Redesigning a nanobody against ribosomal protein bL21

The target was large ribosomal subunit protein bL21 from Granulibacter bethesdensis.

Target sequence: MFAVIRTGGKQYRVTPNAVLKVEKLEAEPGSTITFTDVLAVGGEGNLTIGAPVVAGASVTATVIAQDRLDKIVVFKKRRRQNSRRKNGHRQHVTVLRVGDIVAA

Starting nanobody, numbered sequentially along the chain: EVQLQASGGGLVQAGGSLRLSCAASGRTSSILVMAWFRQAPGKEREFVTAITTADGFTSYTDSVKGRFTISRDNAKNTVYLEMNSLKPEDTAVYYCATATPGEVLDMDNARDYDYWGQGTQVTVSS

None of these binders was made or assayed; all structures and binding effects are predictions.

Round 1 made the replacement L32→G in the binder's CDR1. Computationally, this variant bound far less favorably than the starting design. L32 had only grazed target V19 and K21, yet with glycine there the binder could not be placed reliably. Such light contact does not explain so large a loss, though the leucine may also have supported the binder's own loops. The starting design remained the current lead.

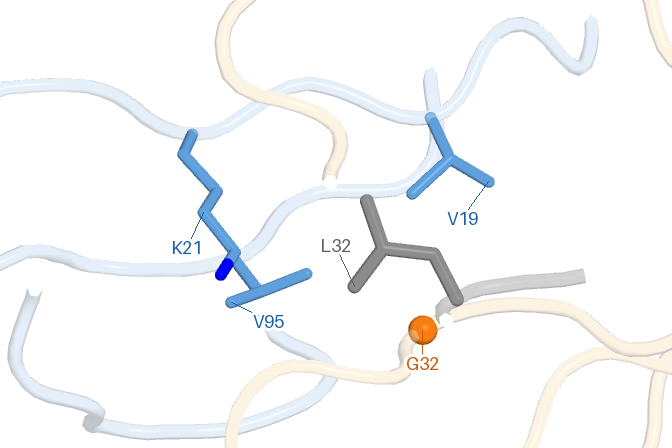
L32→G near target V19, K21 and V95, with the old side chain in gray, the new residue in orange and target residues in blue. The close-ups each come from a single predicted structure, whose polar contacts are dashed; only those that persist from model to model count as bonds in the text.

Round 2 tried L105→I in CDR3, and the predicted affinity came out even with the current lead. Both residues made a backbone-to-backbone hydrogen bond with target V19, an interaction that needs no particular side chain. Binder V33 gained a contact with V19, to no evident benefit, and the replacement was not kept.

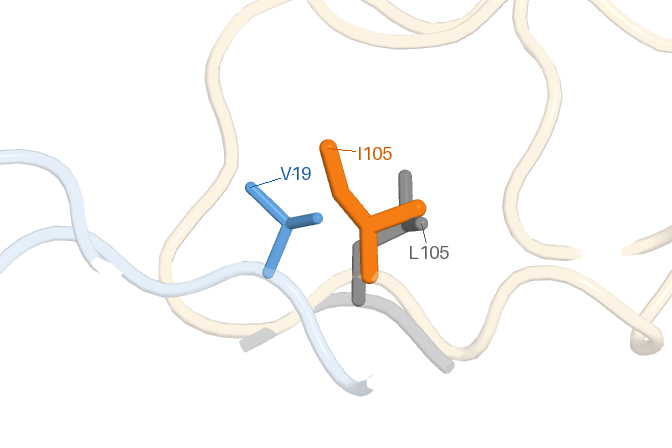
L105→I beside target V19.

With D106→N in CDR3, in round 3, binding was expected to stay level with the current lead. Asparagine hydrogen-bonded to target T15 as aspartate had, suggesting that the negative charge was dispensable. Binder M107 lost its contact with target V19. The current lead was unchanged.

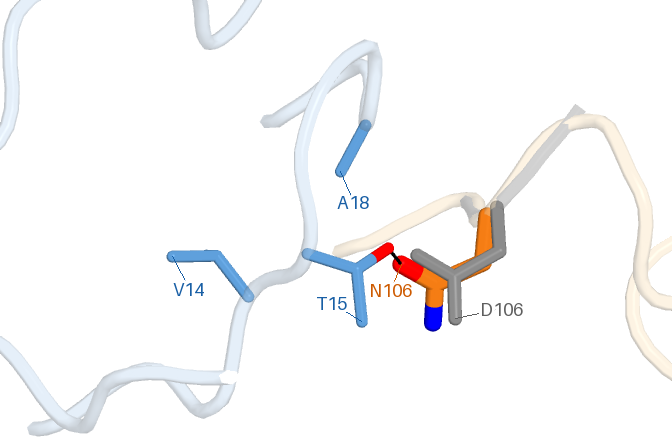
D106→N beside target V14, T15 and A18.

Round 4 combined P101→E/D106→Y in CDR3, and the modelled binder bound more favorably than the current lead. P101 had brushed target K21, whereas E101 found no lasting partner. Y106 exchanged the hydrogen bond to target T15 for one to the backbone of R13 and lay against T15 and A18, while binder M107 again lost contact with target V19. Tyrosine can cover small side chains with its ring while its hydroxyl reaches a backbone group. That makes it a plausible source of the gain, but neither replacement was tried alone. Both were carried forward.

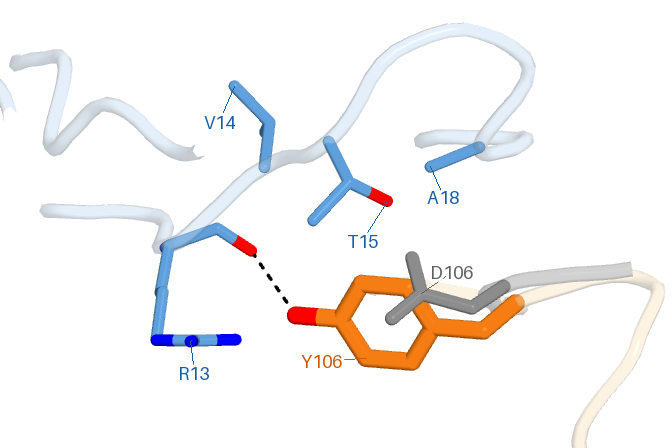
D106→Y among target R13, V14, T15 and A18.

Round 5 tried D55→E/V104→D, whose predicted affinity came out far behind the current lead. In that lead, D55 of CDR2 rested on target I64 and formed a salt bridge with R97, while V104 of CDR3 sat against target Y12 and L20. The variant had no dependable pose and was dropped. Putting a charge against nonpolar side chains was probably costly, and the longer glutamate may also have fitted the salt bridge poorly.

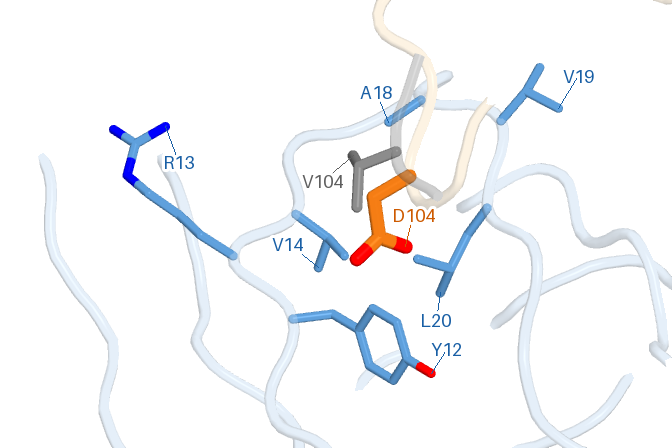
V104→D laid onto the earlier design's pose, near target Y12, V19 and L20.

After D55→N/Y106→G in round 6, binding was expected to decrease sharply relative to the current lead. No convincing complex emerged, and the pair was discarded. Asparagine lacks the charge that had paired with target R97, and glycine has neither the ring that covered target T15 and A18 nor a side chain to reach R13. Either loss could have been responsible.

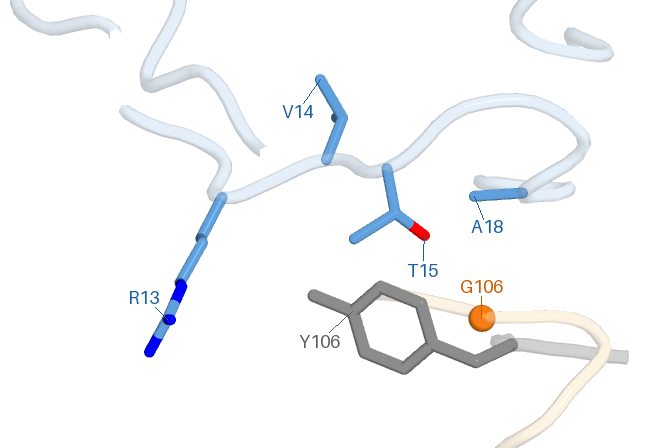
Y106→G beside target R13, V14, T15 and A18.

In round 7, the binder carrying L32→P/L105→W was computed to bind less favorably than the current lead. L32 had leaned on target K21, whereas proline only skimmed V19. W105 kept the backbone bond and side-chain contact with target V19 and spread onto L20 and K21. The broader contact did not make a better design, perhaps because proline distorted CDR1 or because the large indole fitted awkwardly. Neither replacement was kept.

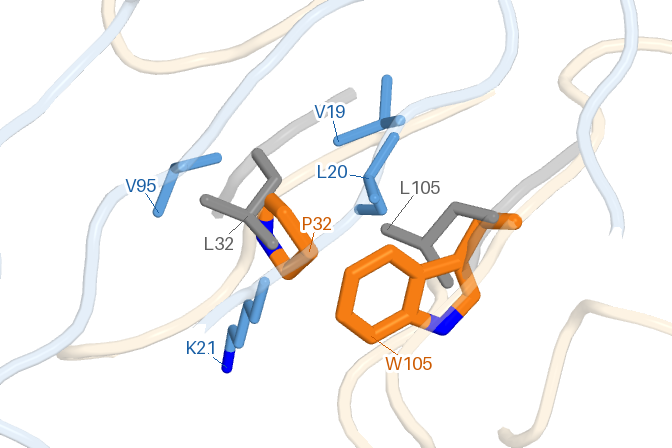
L32→P/L105→W with target V19, L20, K21 and V95.

Round 8 returned to L105→I, now alongside E101 and Y106, and the predicted affinity came out ahead of the current lead. Isoleucine preserved the backbone bond to target V19 without leucine's side-chain contact there, so the contacts do not explain the gain. Its branching close to the backbone favors an extended conformation, which might suit pairing with the target strand that holds V19. Since the same replacement was neutral in round 2, any such benefit apparently depended on the surrounding loop. This variant became the current lead.

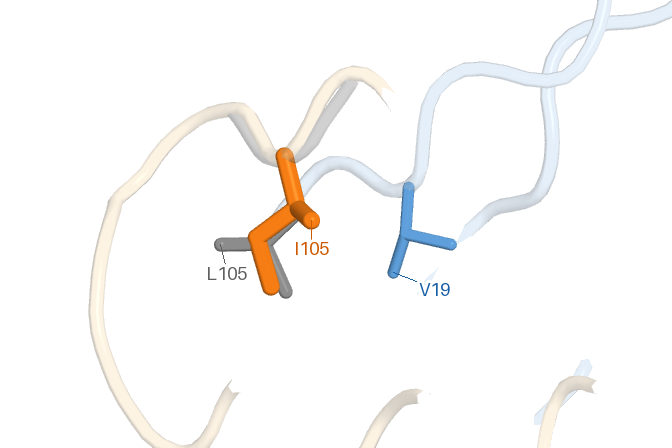
L105→I next to target V19.

With D55→L/R111→E in round 9, binding was expected to fall far below that of the current lead. Leucine still touched target I64 but could not form the salt bridge with R97. The binder shifted, and its F57 lost contact with target N17. Position 111 in CDR3 had no stable target contact before or after, which points toward the lost bridge, although the charge reversal could have acted indirectly. The pair was set aside.

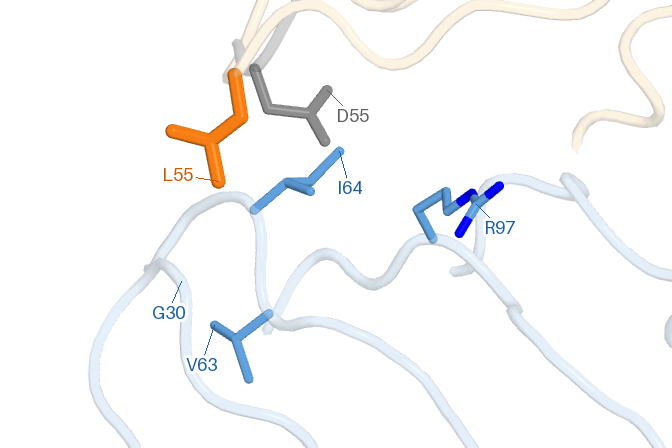
D55→L near target V63, I64 and R97.

Round 10 introduced V104→L/Y106→W, and computationally the variant bound much less favorably than the current lead. V104 had nestled against target Y12 and L20, while Y106 had bonded to the target's R13 backbone and covered V14, T15 and A18. No trustworthy pose remained, and the current lead stood. Both new side chains are larger and tryptophan lacks the hydroxyl, so crowding or a lost hydrogen bond could account for the result.

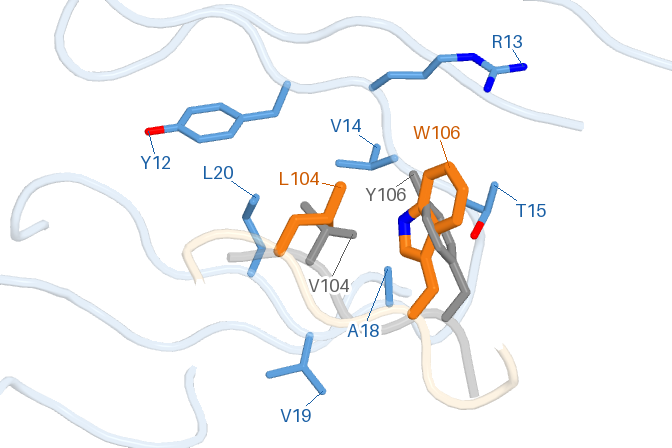
V104→L/Y106→W among target Y12, R13, T15, A18 and L20.

Round 11 tried D55→S/G102→E, and its predicted affinity trailed the current lead by a wide margin. The variant had no well-defined position on the target and was dropped. Serine could not reproduce the charge pairing with target R97. G102 in CDR3 had lightly touched target K21, and although glutamate might attract that lysine, the loop may have needed glycine's flexibility.

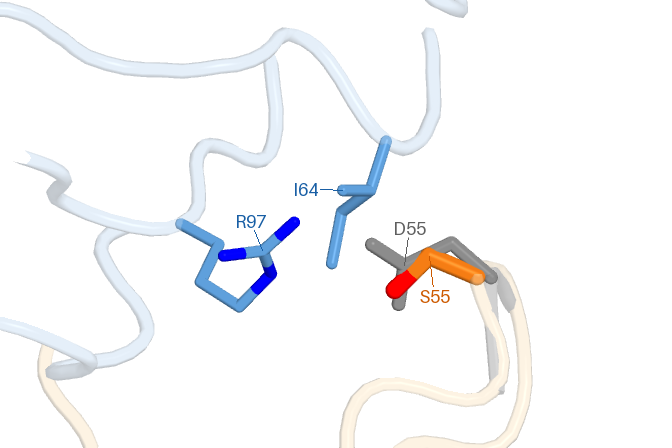
D55→S laid onto the earlier design's pose, beside target I64 and R97.

Once L32→T/D55→E was made in round 12, binding was expected to drop steeply from that of the current lead. The light contact of L32 with target K21, and the hold of D55 on target I64 and R97, gave way to an uncertain pose. Glutamate keeps the charge but adds length, while threonine is smaller and more polar than leucine. Either difference might have mattered, and neither replacement was retained.

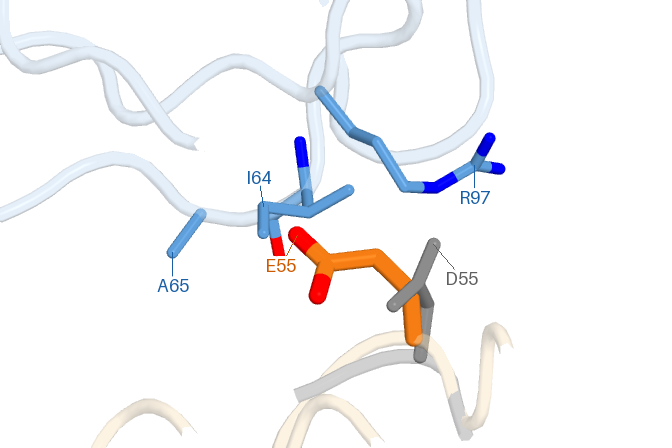
D55→E laid onto the earlier design's pose, near target I64, A65 and R97.

In round 13, the binder carrying V33→Y/D55→L was modelled as binding far less favorably than the current lead. It could not be positioned with confidence and was discarded. V33 in CDR1 had just reached target V19, and a tyrosine there may have crowded the neighboring loops. Leucine at 55 again removed the charged partner of target R97.

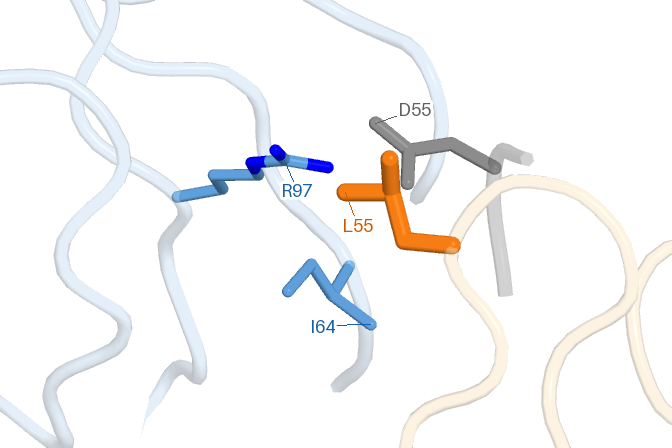
D55→L beside target I64 and R97.

Round 14 paired L32→I/T100→G, and the predicted affinity came out ahead of the current lead. Where L32 had grazed target K21, I32 settled against target V95, a good nonpolar match. In CDR3, the faint contact of T100 with target K21 became a hydrogen bond from the G100 backbone, perhaps because losing the side chain allowed a closer approach. Binder V104 loosened its contact with target L20. The two contributions could not be separated, and both replacements were carried forward.

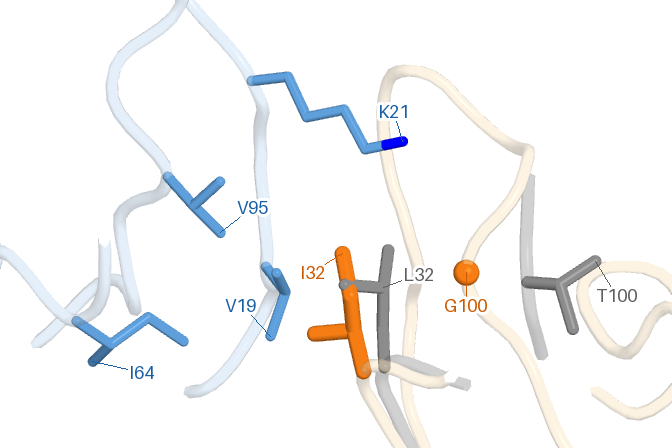
L32→I/T100→G with target V19, K21, I64 and V95.

With V33→F/V104→F in round 15, binding was expected to decrease greatly relative to the current lead. V33 had made only glancing contact with target V19, as had V104 with target Y12, R13, V19 and L20. With two phenylalanines no reliable pose was found, suggesting that light contact need not mean room for a ring. Both valines stayed.

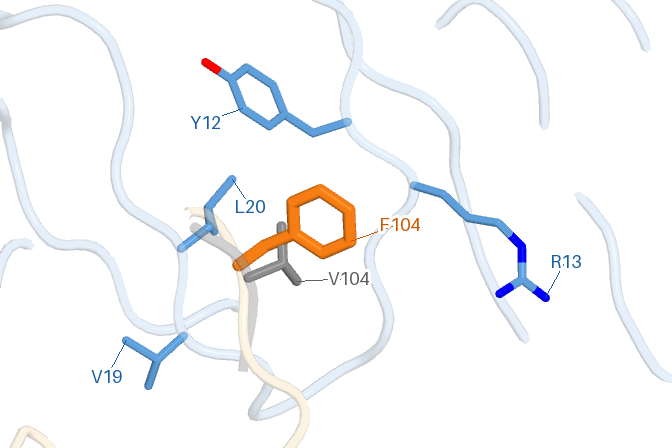
V104→F among target Y12, R13, V19 and L20.

Round 16 tried E101→L/E103→D in CDR3, and computationally the variant bound comparably to the current lead. Position 101 brushed target K21 with either side chain. The shorter D103 kept the backbone-to-backbone bond with target K21 but lost the salt bridge to K10, while binder V104 regained firmer contact with target L20. The bridge may have mattered little, or its loss may have been offset. The pair was not adopted.

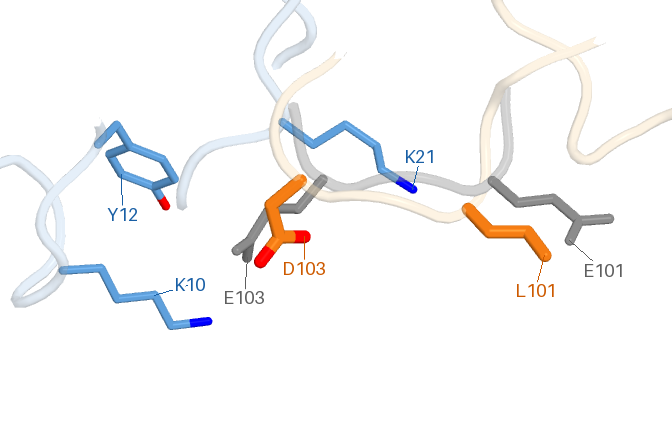
E101→L/E103→D near target K10, Y12 and K21.

The best design overall came from round 14 and carried L32→I/T100→G/P101→E/L105→I/D106→Y. It was predicted to bind far better than the starting nanobody, with moderate confidence in the modelled interface.

Final sequence: EVQLQASGGGLVQAGGSLRLSCAASGRTSSIIVMAWFRQAPGKEREFVTAITTADGFTSYTDSVKGRFTISRDNAKNTVYLEMNSLKPEDTAVYYCATAGEGEVIYMDNARDYDYWGQGTQVTVSS

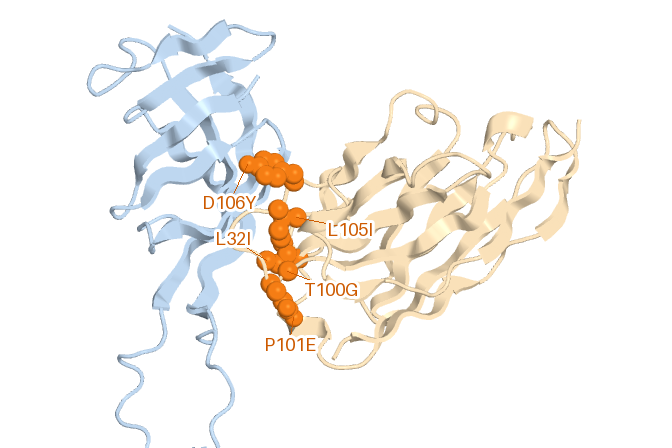
The whole final complex, with the target in pale blue, the binder in pale orange and side chains that differ from the start as orange spheres.

The predictions favored a CDR3 that met the target's strands through its backbone, with binder G100 and E103 bonding to target K21 and binder I105 to target V19. In the final loop they preferred isoleucine at 105 and a compact valine at 104, with tyrosine at 106 to cover target T15 and A18 and reach the R13 backbone. Binder F57 and M107 added contact with target N17 and R97, while positions 101 and 103 tolerated the paired change tried there. Outside CDR3, the predictions favored a branched nonpolar residue at 32 facing target V95, and aspartate at 55, which joined binder A54 against target I64 and paired with R97.

The changes to avoid, on these predictions, were glycine, proline or threonine at 32, aromatic rings at 33, charge or extra bulk at 104, glycine or tryptophan at 106, and every tried departure from D55. Of these, only L32→G was examined alone, so the other cautions rest on paired replacements and are less certain.